# Fitting a nanobody to the helices of a PTS IIA subunit

The surface this nanobody covers is built from helices, with exposed hydrophobic side chains lying among polar and acidic ones. It belongs to the PTS lactose/cellobiose transporter subunit IIA of Latilactobacillus curvatus. All structures and binding effects described here are computed, and none has been measured.

Target sequence: MENMEEISFNIITYSGQAKANVMAAIDASRKFTGDKAEIEALVTEARNHLKTAQESHFKVLSQYAKDQVNIIDPLYMHAEDQMMSAETFLDFANELIETNIALYELRGRLK

Starting nanobody: DVQLQASGGGSVQAGGSLRLSCVASQNSFIFYLMGWYRQVPGSQRERVALIDDGFRAYAGSVEGRFTISRDNAKNSIYLQMNNLKPEDSAVYYCRAIGPKTYWGQGTQVTVSS

A model of the two together, with the target as the first chain:
Amino acid sequence: MENMEEISFNIITYSGQAKANVMAAIDASRKFTGDKAEIEALVTEARNHLKTAQESHFKVLSQYAKDQVNIIDPLYMHAEDQMMSAETFLDFANELIETNIALYELRGRLK
Amino acid sequence: DVQLQASGGGSVQAGGSLRLSCVASQNSFIFYLMGWYRQVPGSQRERVALIDDGFRAYAGSVEGRFTISRDNAKNSIYLQMNNLKPEDSAVYYCRAIGPKTYWGQGTQVTVSS
Repeated sequence: MENMEEISFNIITYSGQAKANVMAAIDASRKFTGDKAEIEALVTEARNHLKTAQESHFKVLSQYAKDQVNIIDPLYMHAEDQMMSAETFLDFANELIETNIALYELRGRLK
Repeated sequence: DVQLQASGGGSVQAGGSLRLSCVASQNSFIFYLMGWYRQVPGSQRERVALIDDGFRAYAGSVEGRFTISRDNAKNSIYLQMNNLKPEDSAVYYCRAIGPKTYWGQGTQVTVSS
């Protein structure tokens, strides 16, 4: 493994960017006015960032398998935790976005 | 872009304490990996401390003496520096680590013997 710090930084930062885009998508859904384009763009960008983190993670796993590495690296462990956190957050965000859109449609019927 | 403003440097005698602050612009600060770095003229910047969520890491030369912390409500990170030594004299920089790295302006720390 040539640079575990750099790989760990990449996983952490792209996971963080995915979370930021998910939060922006949720916020946009709270302000929804009938056009989903902004929400869909933010979710797509979040998924692309998460994919980048996942690809870096896969490279590390492949290299560990080849080298039979059993060294514990706390920074890399944190990187894995942040990637899993981002995956979970994205999985739940769609439900919250759907709920916010449904609330908008309900308000339109009540007025 | 993230803008970072570092402050809290100064002169202190060996054994003293200082607390550095770094304030980030509004955006998604909570999702950035943050750190403190220091540089002595003629040398490369050296990592002093990192913070992300509940994770913290320190350079061996400062472990037990320095504490990094974060206040998300104030978009700030801090570096509490205790038991300062002349070797700790440097310009200290905060860093926001993302797909693009952002650096704060340095703040000078001078420790006299």

Positions are counted sequentially along each chain, without an antibody numbering scheme. Each step modifies the current lead, the best design so far, and is compared with it.

## Step 1: Positions 33 and 99

Changing L to V at position 33 and P to L at position 99 is predicted to improve binding. In CDR1, the shorter valine keeps leucine's contact with target I12 but lets go of F9. In CDR3, proline lies against target Y14 and Q17, while leucine touches just Y14, an aromatic partner suited to its hydrophobic side chain. Neither substitution can be credited separately here, and both enter the current lead.

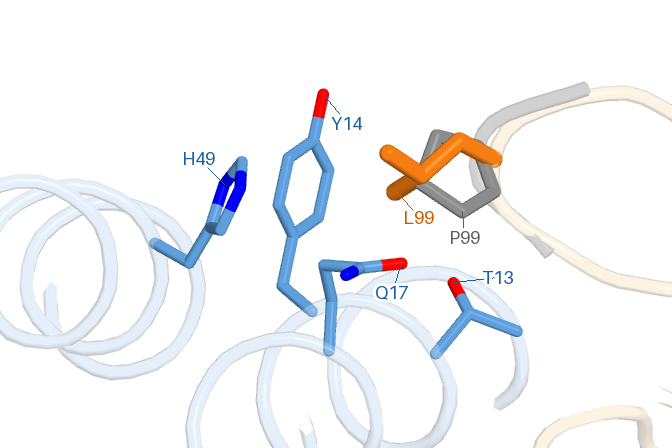
P to L at position 99 beside target T13, Y14 and Q17, with the old side chain gray, the new one orange and target residues blue. These views use one predicted model apiece and draw its polar contacts as dashes; the description keeps to bonds found in a majority of the models.

## Step 2: Position 98

G to S at position 98 is expected to reduce affinity. Both residues only graze target T13, so the contacts offer no explanation. CDR3 may need glycine's backbone freedom here, and the current lead keeps it.

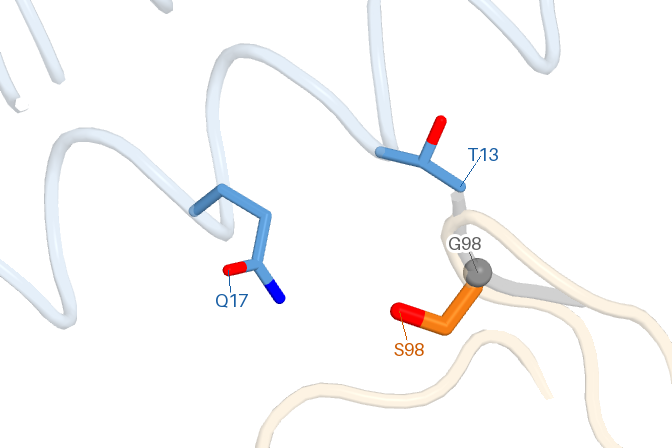
G to S at position 98, near target T13 and Q17.

## Step 3: Position 52

D to Y at position 52 is predicted to be severely damaging. The CDR2 aspartate rests against target H78 and hydrogen-bonds to it, whereas the tyrosine variant cannot be placed reliably on the target. The long ring may not fit where a compact polar group does. Aspartate stays.

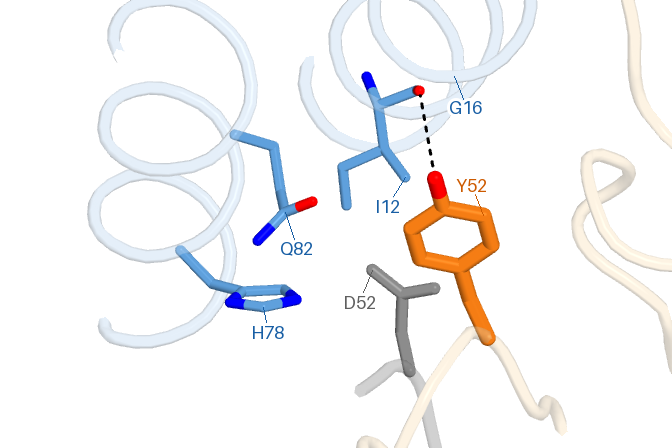
D to Y at position 52, with target I12, H78 and Q82.

## Step 4: Position 99

L to H at position 99 is expected to reduce affinity sharply. Leucine leans on target Y14, but with histidine no dependable binding arrangement emerges. A polar ring is plausibly a poor replacement in this hydrophobic contact, and leucine remains.

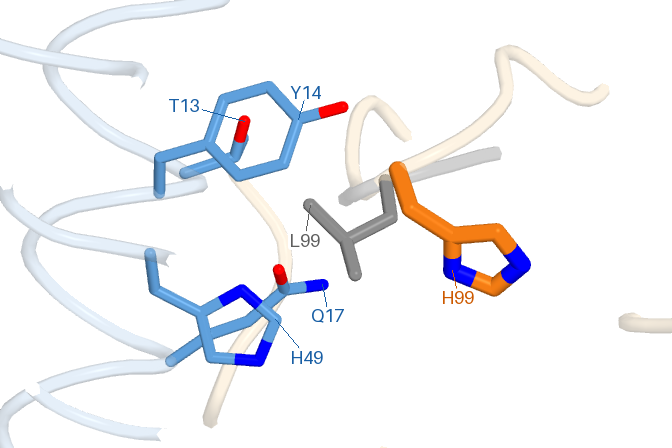
L to H at position 99, near target T13, Y14 and Q17.

## Step 5: Position 55

F to L at position 55 is predicted to impair binding. The CDR2 phenylalanine spans target P74, L75 and H78, while leucine reaches only H78. Binder L99 picks up target T13, but that apparently does not make up for losing a broad hydrophobic ring. The current lead is unchanged.

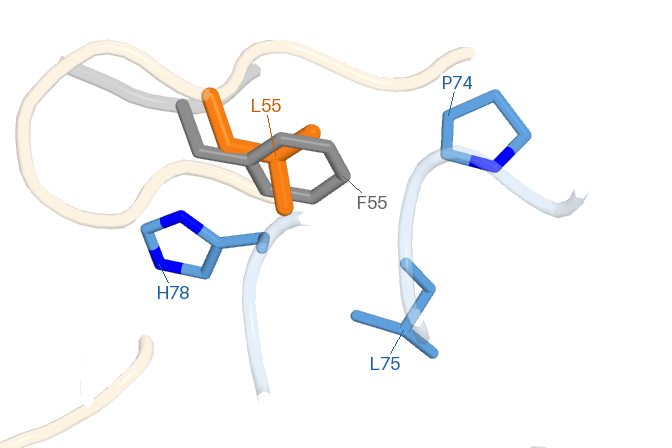
F to L at position 55, beside target P74, L75 and H78.

## Step 6: Positions 33 and 97

Together, V to A at position 33 and I to V at position 97 are predicted to be damaging. Alanine scarcely reaches target I12, which valine covers, while position 97 in CDR3 holds target F9 with either residue. That points toward the alanine, though the pairing prevents a firm verdict. Neither is kept.

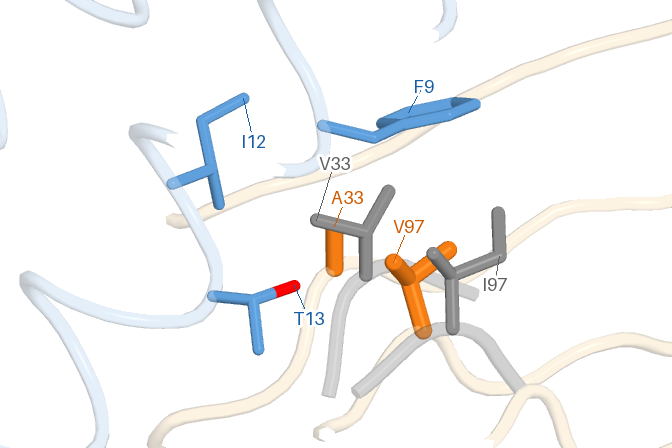
V to A at position 33 and I to V at position 97, with target F9, I12 and T13.

## Step 7: Positions 95 and 99

R to W at position 95 with L to Y at position 99 is expected to reduce affinity. The nanobody settles in a different orientation. CDR3 position 95 trades a faint contact with target F9 for one with T13, and position 99 leaves target Y14 to brush A20, N21 and A24. Neither large ring finds a snug seat, and both are discarded.

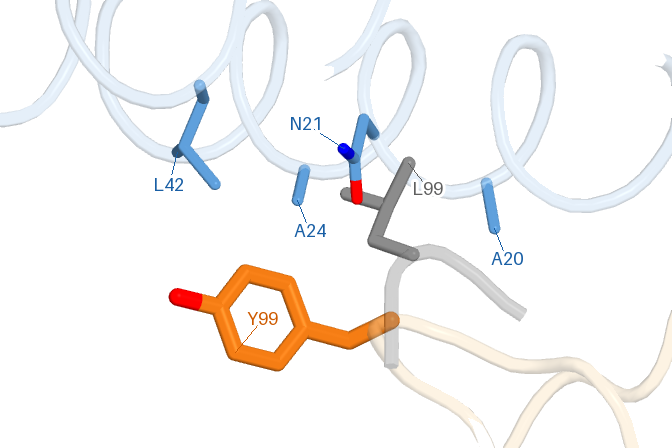
L to Y at position 99 near target A20, N21 and A24, with the old binder overlaid on the new pose.

## Step 8: Positions 33 and 50

Combining V to Q at position 33 with L to T at position 50 is predicted to impair binding greatly. In the current lead, V33 meets target I12, and L50 in CDR2 meets target F9 and L75. The variant has no trustworthy placement, perhaps because both substitutions bring polar groups to a hydrophobic patch. The pair is dropped.

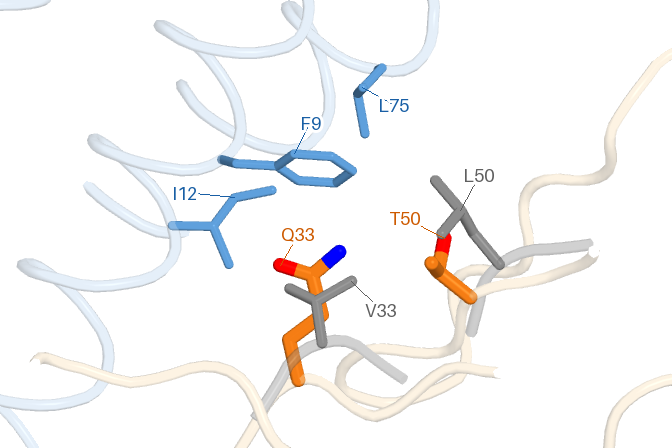
V to Q at position 33 and L to T at position 50, with target F9, I12 and L75.

## Step 9: Positions 52 and 55

A large loss of affinity is expected from D to I at position 52 plus F to L at position 55. How this variant would sit is unresolved. The leucine alone costs less in step 5, suggesting that isoleucine, whose side chain cannot hydrogen-bond to target H78, adds to the damage. The current lead stands.

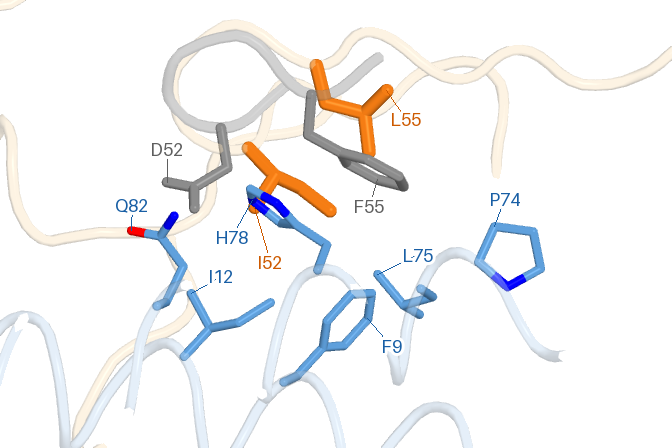
D to I at position 52 and F to L at position 55, near target P74, L75, H78 and Q82.

## Step 10: Position 55

F to W at position 55 is predicted to be advantageous. Tryptophan covers target L75 and H78 but gives up P74. Elsewhere, binder framework residues Y37 and R47 close against target E5, with Y37 forming a hydrogen bond, while binder D53 loses its hydrogen bond to target Q82. The larger ring may help by adjusting how the whole nanobody sits. W55 joins the current lead.

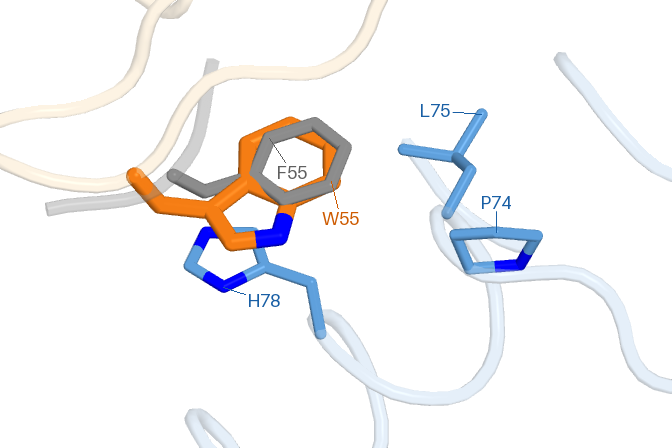
F to W at position 55, beside target P74, L75 and H78.

## Step 11: Positions 55 and 98

W to F at position 55 with G to R at position 98 is predicted to be highly damaging. Phenylalanine regains target P74, but binder Y37 separates from target E5. Arginine hydrogen-bonds to target Q17, replacing the backbone hydrogen bond that glycine now makes to target T13. The loss exceeds what undoing step 10 would suggest, so arginine probably contributes. Both are set aside.

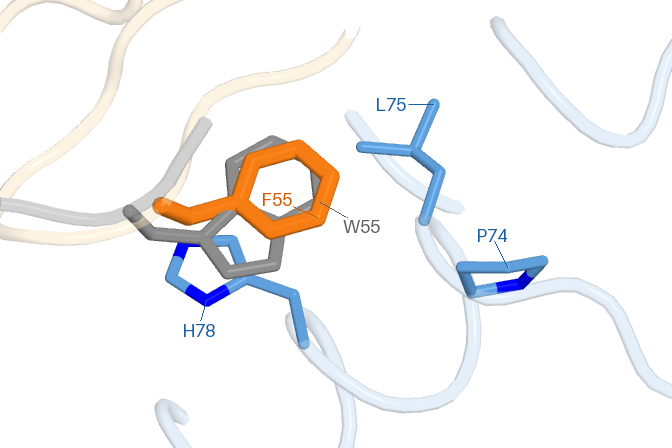
W to F at position 55, with target P74, L75 and H78.

## Step 12: Position 55

W to H at position 55 is expected to reduce affinity drastically. Tryptophan's fit over target L75 and H78 gives way to an uncertain complex. Histidine is aromatic too, but smaller and more polar, so a ring alone seems insufficient. Tryptophan stays.

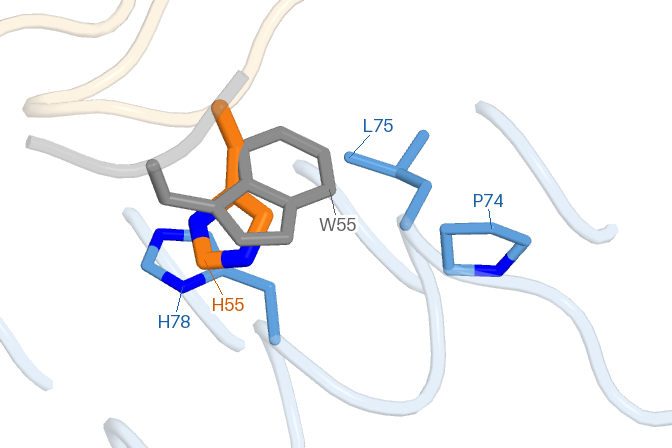
W to H at position 55, near target P74, L75 and H78.

## Step 13: Positions 52 and 95

Binding is predicted to be impaired by D to H at position 52 with R to I at position 95. Histidine preserves the hydrogen bond to target H78 and also touches I12 and Q82. Binder R95, however, now forms salt bridges with target E5 and E6 and lies along F9, and isoleucine keeps none of this. Binder R47 gains a salt bridge to target D73 but fits less closely against E5. Removing a positive charge beside the glutamates is a plausible cost, and the pair is not kept.

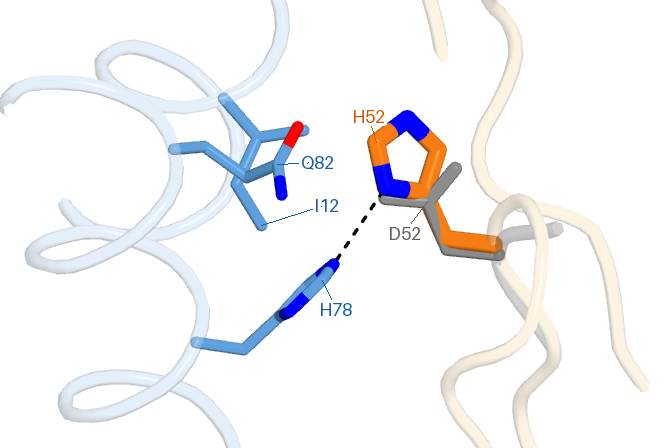
D to H at position 52, with target I12, H78 and Q82.

## Step 14: Positions 57 and 97

A to L at position 57 with I to V at position 97 is expected to enhance affinity. The CDR2 alanine has no lasting contact, whereas leucine reaches the hydrophobic target residues P74 and L75. Valine retains target F9. In CDR1, Y32 settles against target T13 and G16, and V33 gains target F9. Leucine's added reach is an appealing explanation, though it is not tested alone. Both pass into the current lead.

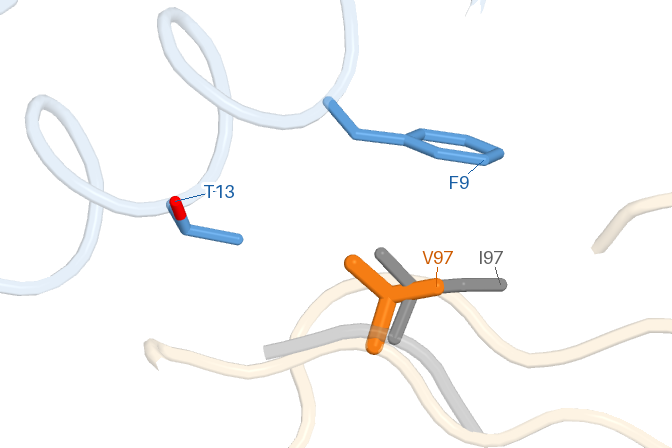
I to V at position 97, beside target F9 and T13.

## Step 15: Positions 32 and 98

Y to T at position 32 and G to V at position 98 are together predicted to impair binding severely. Tyrosine lies across target T13 and G16 and hydrogen-bonds to Q17, while the short threonine makes no persistent contact. Valine's backbone hydrogen-bonds to target T13, and binder F31 gains target G16, K19 and A20, evidently without compensating. Either substitution could be responsible, and neither is carried forward.

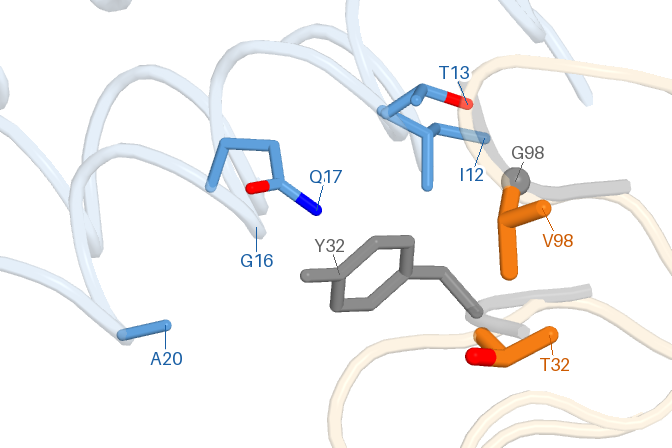
Y to T at position 32 and G to V at position 98, with target T13, G16 and Q17.

## Step 16: Positions 32 and 50

Y to K at position 32 alongside L to W at position 50 is expected to reduce affinity substantially. Lysine touches target I12 but abandons tyrosine's partners T13, G16 and Q17. Tryptophan keeps target F9 and L75 and extends to E5, while binder R47 loses its salt bridge to that glutamate. Both the missing tyrosine and crowding near target E5 could matter. The current lead holds.

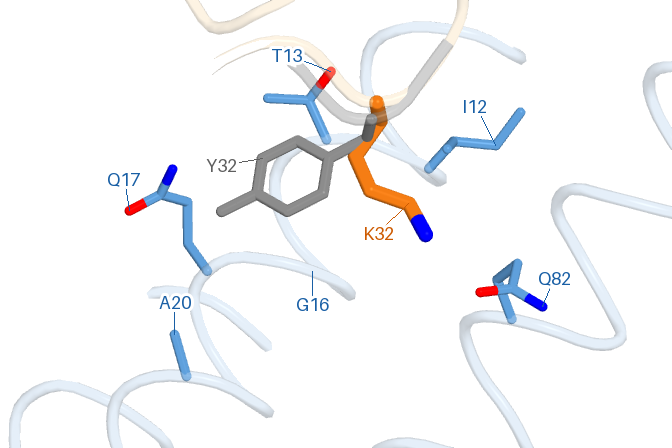
Y to K at position 32, near target I12, T13, G16 and Q17.

## Step 17: Positions 52 and 97

D to H at position 52 paired with V to F at position 97 is predicted to be damaging. Histidine again keeps the hydrogen bond to target H78 and adds I12 and Q82, and phenylalanine still meets target F9. Binder R95 loses its salt bridge to target E6, so the extra bulk may disturb nearby charge pairing. Both are dropped.

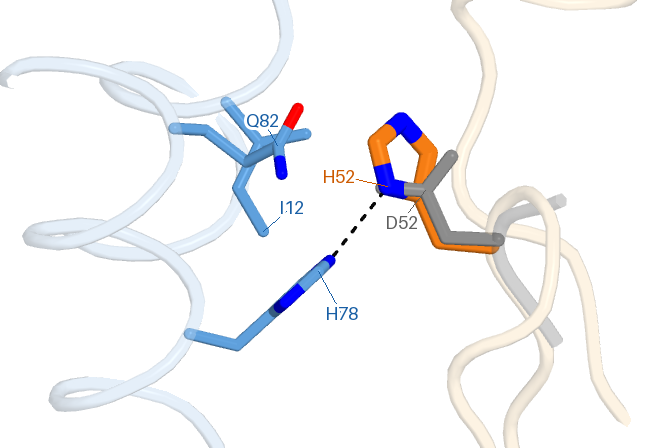
D to H at position 52, beside target I12, H78 and Q82.

## Step 18: Positions 33 and 55

Restoring two starting residues, V to L at position 33 and W to F at position 55, is expected to reduce affinity. Leucine holds target F9 but loses I12, and phenylalanine recovers target P74. Binder Y32 lifts off target T13 and G16, suggesting that CDR1 sits less snugly. The current lead keeps V33 and W55.

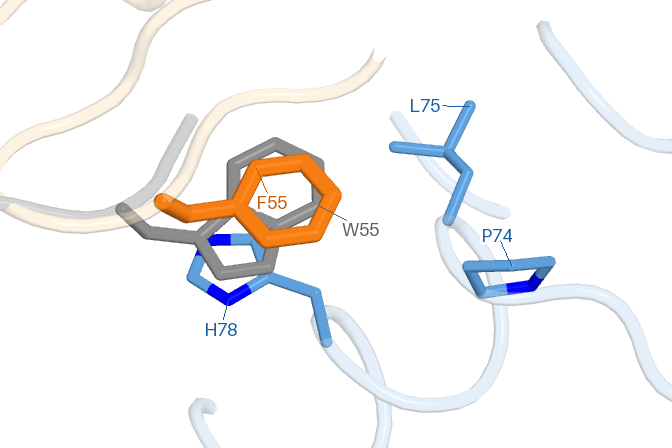
W to F at position 55, near target P74, L75 and H78.

## Step 19: Position 99

L to P at position 99 is predicted to impair binding. Proline gives up target Y14 and only skims T13 and Q17. Binder F31 gains target A20, but Y32 loses its close fit with target T13 and G16, as does Y37 with target E5. This lone reversal suggests that leucine helps seat the wider interface, and it stays.

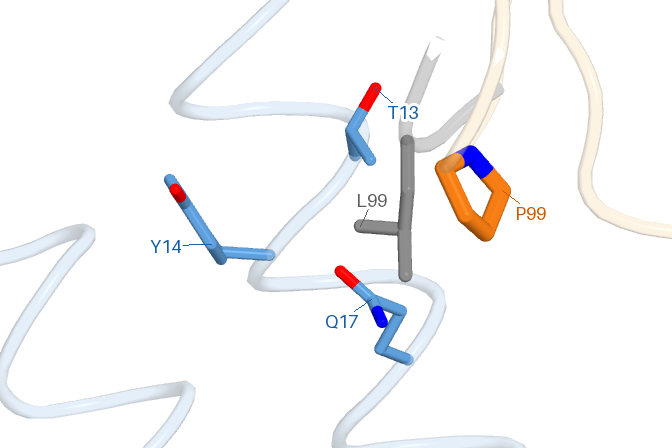
L to P at position 99, with target T13, Y14 and Q17.

## The resulting design

The best design is the one from step 14, carrying V33, W55, L57, V97 and L99. It is predicted to bind far better than the starting nanobody, with moderate confidence in the modelled interface.

Final nanobody: DVQLQASGGGSVQAGGSLRLSCVASQNSFIFYVMGWYRQVPGSQRERVALIDDGWRLYAGSVEGRFTISRDNAKNSIYLQMNNLKPEDSAVYYCRAVGLKTYWGQGTQVTVSS

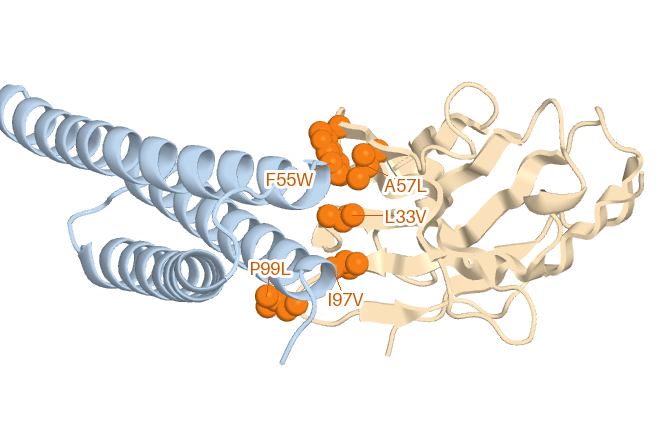
The whole final complex, with the target pale blue, the binder pale orange and side chains that differ from the start as orange spheres.

## What this target wants

The predictions favor hydrophobic cover for target F9, I12, P74 and L75, supplied by binder V33, L50, L57 and V97 together with a large ring at position 55, preferably tryptophan. Leucine is favored at binder position 99, against target Y14.

Around this core, the predictions favor specific polar partners: binder D52 for target H78, Y32 along target T13 and G16 with a hydrogen bond to Q17, and R47, R95 and Y37 at the acidic edge formed by target E5 and E6. Binder position 98 does best as glycine.

They disfavor histidine at binder positions 55 and 99, leucine at 55, proline at 99, tyrosine at 52 and serine at 98. Evidence from paired substitutions, which is less certain, also argues against adding polar groups at 33 and 50, adding bulk at 50, 97 or 98, and replacing Y32 or R95.